Engineer: The target is an asymmetrical bis(5'-nucleosyl)-tetraphosphatase from Clostridiaceae: MGIQFGQEREKSYGAVIINEKKEFLLIRHKNGGHWDFPKGHKEAGESSKETALREVLEETGLTVRLIEGFKEKSRYSPKPGVEKTVTFYLGFSMGEVQIQEEEILDFEYLTYDEAKARITFKESKSIIASAKQFIDTYLQSNED

The starting binder, our first reference, is a nanobody: EVQLVESGGGLVQAGGSLRLSCVASGITLSKNILAWYRQPPGNERDWVATIYKSLIRYADSVKGRFTVSRDNAKNTLYLQMNSLEPEDTATYYCWDGQNNIWGQGTLVTVSS

The predicted pose of the binder on its target:
């Protein structure tokens, strides 16, 4: 007979963003200096897609058109007793980056290989790989 | 059914002003991410401005000249365009980011 202890579950929502040159956007967070995708926690009354779009808008100033059919999750334990799941959508950016300087140190659009190398966490490297495969297939079947 | 309908386009001389409207039905604009885009003749669609709650962002090319606003009672998004230039000639589109819905567009022509 086993006793299970509660594990805190944390959820965030974000997006992998590509531009017209098929470059991937990374941002560098002030806390920890990590390179990753924009993401954050849901606010009351939001859907997961609404959260992703809002967090991108807040952190990067970008308005993103999400591509249907891409939804990938990363899971990791940021600290003992906590499991974090981040859900990522995929979208095209149509605008200029205007970072939220209070929380974001830097940004860069990078080729796939450059972005995968720059990403700090292996879970996000797996996400960008899935996004690359998806977008290559999507573009081969024509633009939407 | 969600629909967005733009209006207010037309021919205007350089230096003039226009106000575009986007009337929504089937959604409540006050809670959605909304944007204006424009497509110059023969070119790609360009982002112009976005509004979400109190967050407002503008493309650099229109900052100081264009103002986005919203009238929640009329469920209408506005784009006030001042100091218009020939380069502003485009079909202007309203976009709802939550539903990924576009309006039909309204043509703005700025003559020199």

Where does it sit?

Analyst: Every complex here is a model, and every binding outcome a prediction rather than a measurement. Numbering is sequential along each chain, not by an antibody scheme. The target offers a helical patch, L53 and L57, bordered by charged E50, R54 and E58. The binder's CDRs cover it and reach the target's T63 and R65, while its framework meets the target loop around M94.

Engineer: What does L55H do in CDR2?

Analyst: Predicted affinity decreases. Binder L55 rests against target L57 and E58, whereas the histidine mutant cannot be placed reliably. A polar ring may suit the target leucine less well.

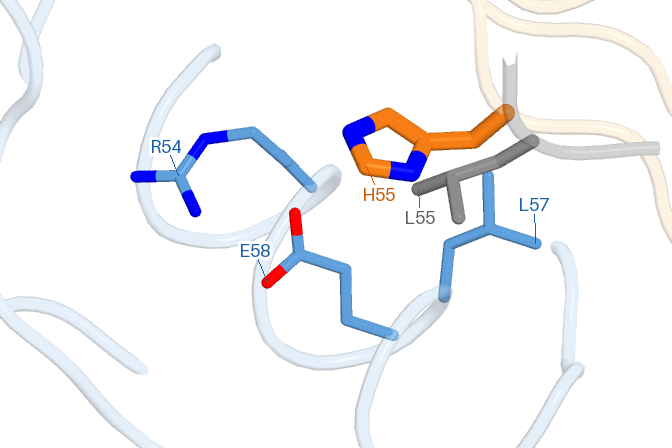
L55H near target R54, L57 and E58, with the old side chain gray, the new one orange and target residues blue. Each close-up shows one of several predicted models, with close polar atoms joined by dashes; the description keeps to bonds found in a majority of the models.

Engineer: And I56L, next door?

Analyst: The calculation strongly favors it, and it becomes the reference. Neither side chain touches the target steadily. Elsewhere, binder W47 gains packing against target T63 and binder W102 against target R65, while binder Y58 loses its backbone hydrogen bond to target Q98. These shifts do not clearly explain the gain.

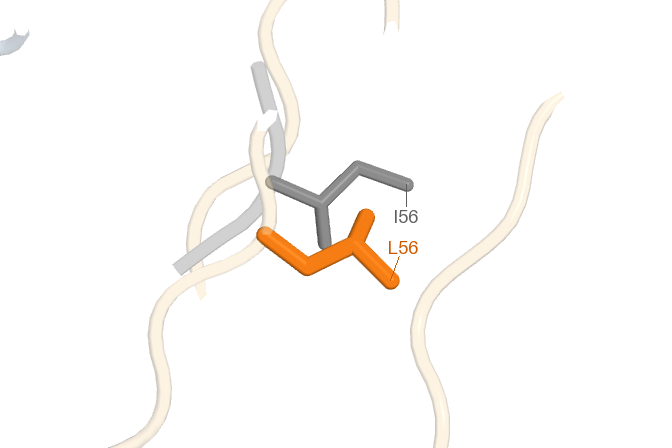
I56L, with no target residue close enough to draw.

Engineer: What about T50I, also in CDR2?

Analyst: Predicted affinity decreases sharply. Binder T50 hydrogen-bonds to target T63, and with isoleucine no convincing pose emerges. The lost hydroxyl or the added bulk could be responsible.

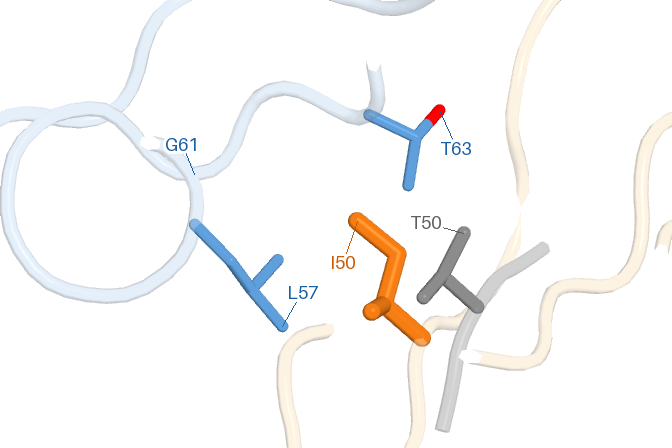
T50I with target L57, G61 and T63.

Engineer: Suppose T50S comes with Y52G.

Analyst: That pair is strongly disfavored by the calculation, leaving the pose uncertain. Serine could in principle keep the bond to target T63, but glycine removes the ring lying against target R54 and L57. Neither substitution can be blamed alone.

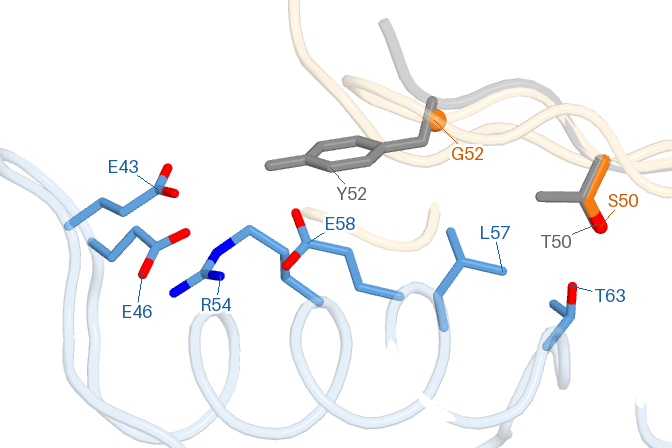
T50S and Y52G laid onto the reference pose, with target E43, E46, R54, L57, E58 and T63.

Engineer: How does L55M fare with Q98F in CDR3?

Analyst: Predicted affinity increases greatly, and both join I56L in the reference. Binder M55 reaches target L57 and E58, where leucine in the previous reference meets only L57. Binder F98 keeps glutamine's contact with target E50 and adds L53. Fuller coverage of the hydrophobic patch is a plausible reason, though the credit cannot be divided.

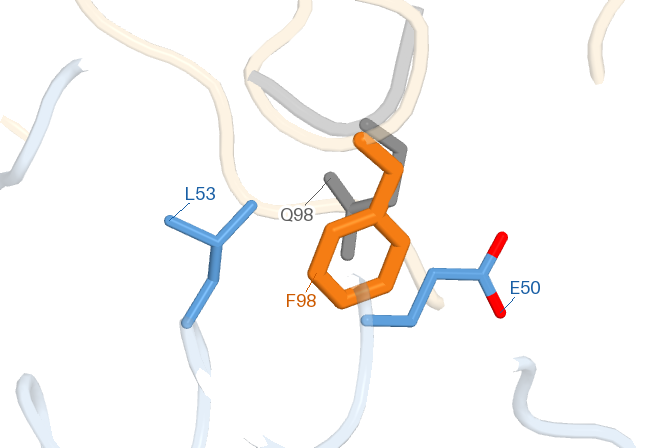
Q98F with target E50 and L53.

Engineer: What happens with R57L in CDR2?

Analyst: Predicted affinity is essentially unchanged, so the reference stays. Binder R57 touches target G61 and hydrogen-bonds to target Q98; leucine keeps only the G61 contact. That bond seems dispensable, or framework adjustments offset its loss.

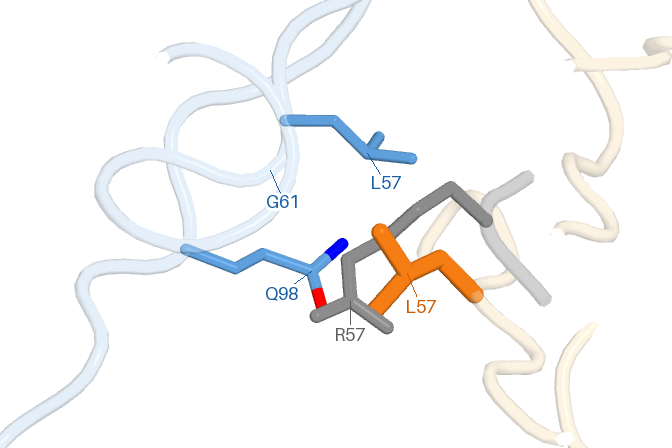
Binder R57L with target L57, G61 and Q98.

Engineer: And I33V in CDR1?

Analyst: There is a large decrease in predicted affinity. Both side chains contact target L53 and L57, so the partners alone do not explain it. Valine, a carbon smaller, may fill the space less snugly.

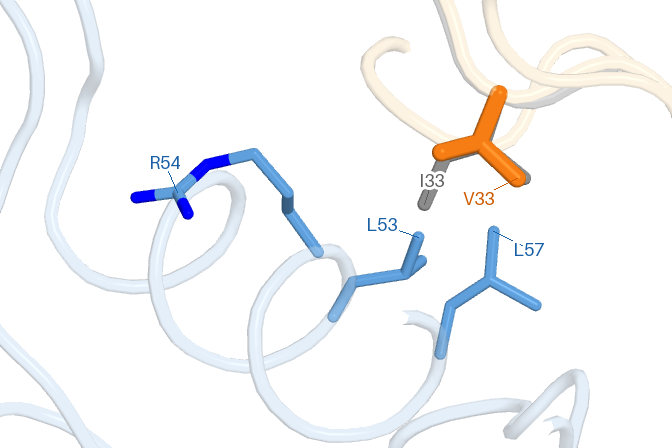
I33V with target L53, R54 and L57.

Engineer: What if R57L is paired with F98D?

Analyst: The calculation strongly disfavors this mutant and finds no dependable pose. Since R57L alone is neutral, F98D is the likelier cause. It replaces a ring lying against target E50 and L53 with a negative charge, which probably suits neither.

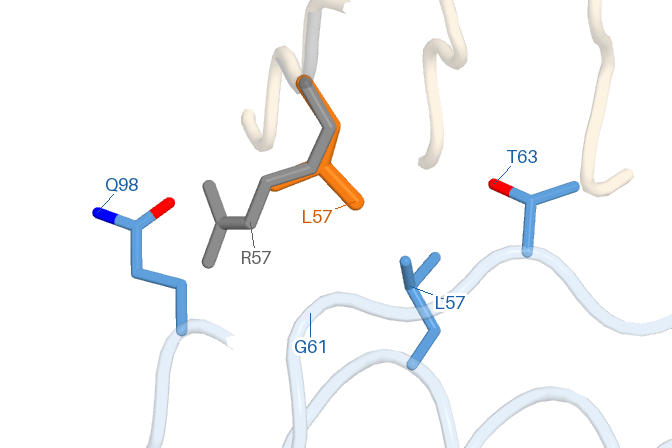
Binder R57L laid onto the reference pose, with target L57, G61, T63 and Q98.

Engineer: How about Y52R?

Analyst: Predicted affinity decreases steeply. Binder Y52 lies against target R54 and L57. Arginine forms salt bridges with target E43, E46 and E58, but loses L57 and brings positive charge beside target R54. Exposed salt bridges apparently fail to repay those costs.

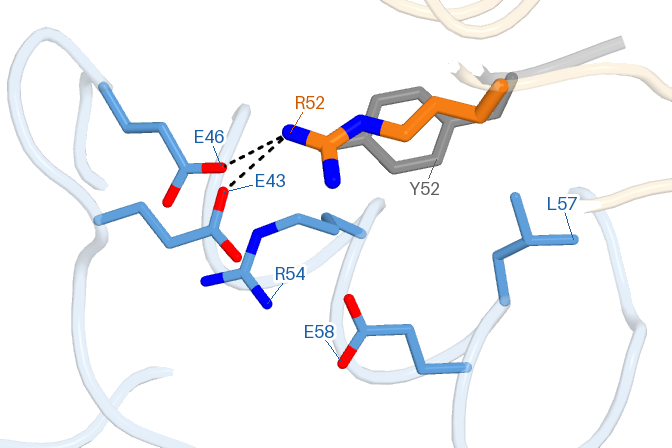
Y52R with target E43, E46, R54, L57 and E58.

Engineer: What do M55I and R57K do together?

Analyst: They are disfavored by the calculation. Binder I55 retains methionine's contact with target E58 but loses L57, and binder K57 retains target G61 without the bond to target Q98. Leucine loses that bond harmlessly, which casts suspicion on position 55 without isolating it.

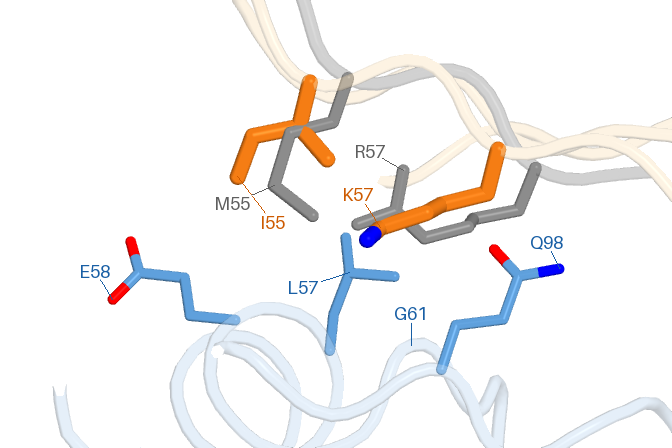
Binder M55I and R57K with target L57, E58, G61 and Q98.

Engineer: And A35L in CDR1, with R57A?

Analyst: Predicted affinity decreases substantially, and the mutant has no trustworthy placement. Binder A35 only grazes target T63, yet leucine may be too large there. Alanine at 57 also removes the side chain reaching target G61 and Q98, so the cause stays open.

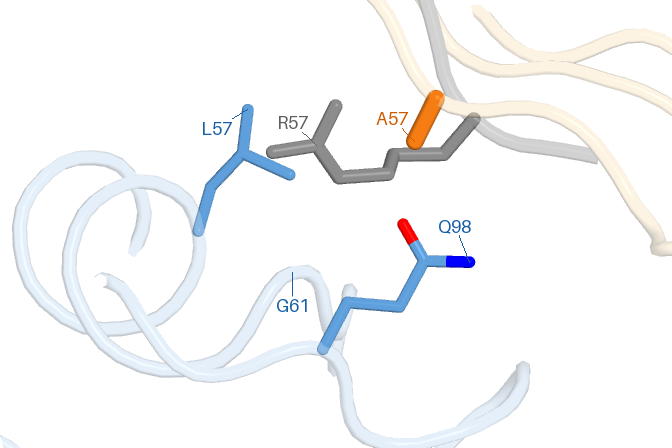
Binder R57A with target L57, G61 and Q98.

Engineer: What does G97Y do in CDR3?

Analyst: It is heavily disfavored by the calculation. Binder G97 just brushes target L53. Tyrosine contacts target L53, T63 and V64 and hydrogen-bonds to the V64 backbone, but the pose shifts and binder I33 loses target L53. The ring may gain its contacts by displacing the binder.

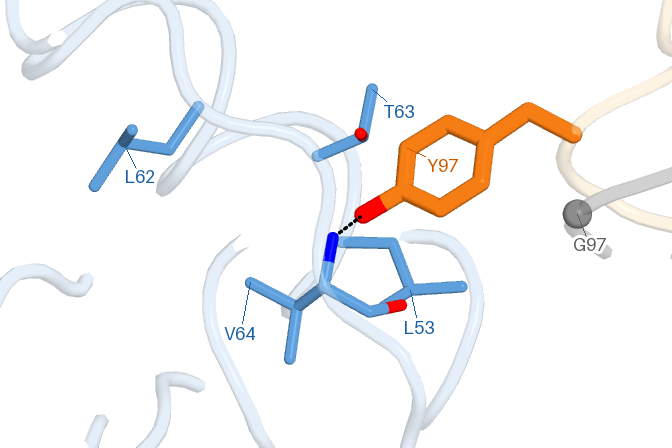
G97Y with target L53, L62, T63 and V64.

Engineer: What about R57Y with W95D in CDR3?

Analyst: Predicted affinity decreases. Binder Y57 keeps the target G61 contact and exchanges the bond to target Q98 for packing and a backbone hydrogen bond at target L57. Binder D95 forms a salt bridge with target R65, replacing tryptophan's packing across T63 and R65. Losing that broad surface may outweigh the new bonds, although neither substitution appears alone.

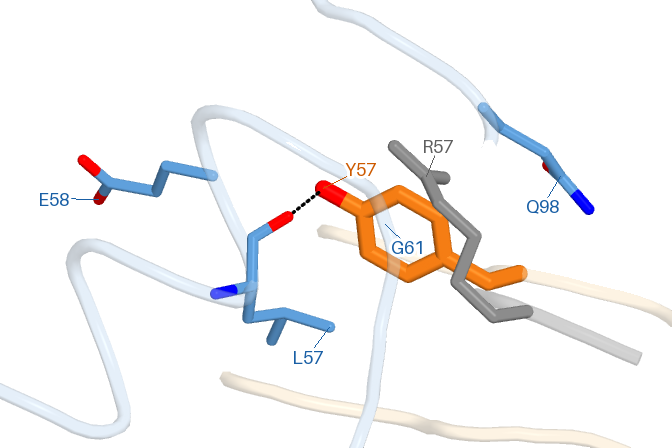
Binder R57Y with target L57, E58, G61 and Q98.

Engineer: And G97V with N100D, both in CDR3?

Analyst: Predicted affinity increases, making this the reference. Binder V97 settles against target L53 and T63, which glycine leaves largely untouched. Binder N100 only skims target E68, whereas D100 contacts target R65, without a modeled salt bridge. Valine may fill a gap too small for tyrosine, and aspartate may suit the nearby positive charge; either could carry the gain.

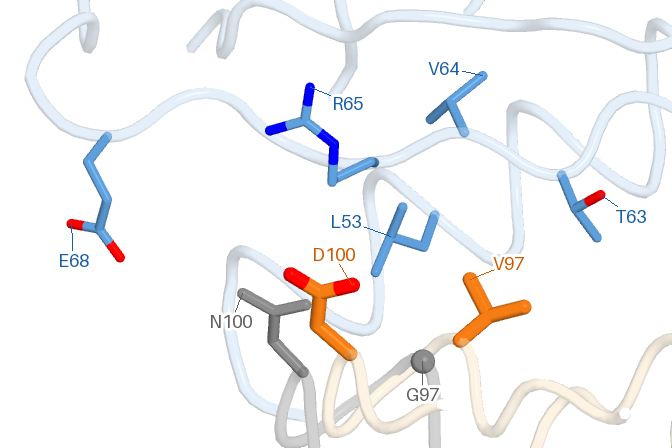
G97V and N100D with target L53, T63, V64, R65 and E68.

Engineer: How does Y52H fare with R57L?

Analyst: Predicted affinity holds about level, and the reference stands. Binder H52 keeps tyrosine's contact with target L57 but loses R54. Binder L57 rests on target G61, where arginine now makes only glancing contact. A smaller ring at 52 seems tolerable in this pairing.

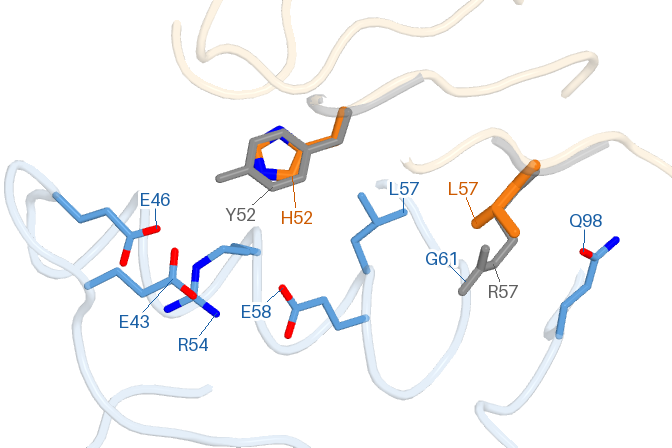
Binder Y52H and R57L with target E43, E46, R54, L57, E58, G61 and Q98.

Engineer: Which design comes out best overall?

Analyst: The one carrying L55M, I56L, G97V, Q98F and N100D, with predicted affinity far above the start: EVQLVESGGGLVQAGGSLRLSCVASGITLSKNILAWYRQPPGNERDWVATIYKSMLRYADSVKGRFTVSRDNAKNTLYLQMNSLEPEDTATYYCWDVFNDIWGQGTLVTVSS

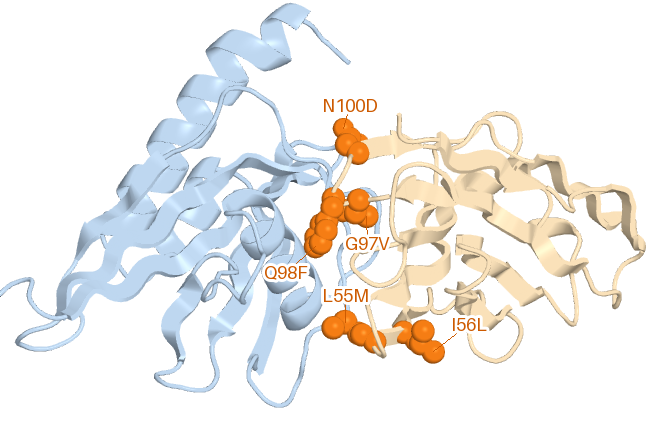
The final complex, target pale blue and binder pale orange, with side chains that differ from the start as orange spheres.

Engineer: So what does this target want from a binder?

Analyst: The predictions favor close, mostly hydrophobic coverage of target L53 and L57: on the binder, isoleucine at 33, threonine at 50, a ring at 52, methionine at 55, valine at 97 and phenylalanine at 98. Binder W95 and D100 meet the target's T63 to R65 stretch, while framework Y37 and W47 meet its M94 to Q98 loop. Binder L56 is favored without steady contact, and binder position 57 accepts arginine or leucine. Several of these preferences rest on paired substitutions.

The predictions disfavor shortening binder I33, isoleucine at 50, histidine at 55, tyrosine's bulk at 97, and mutants that trade the rings at 52, 95 or 98 for charges, even where salt bridges form.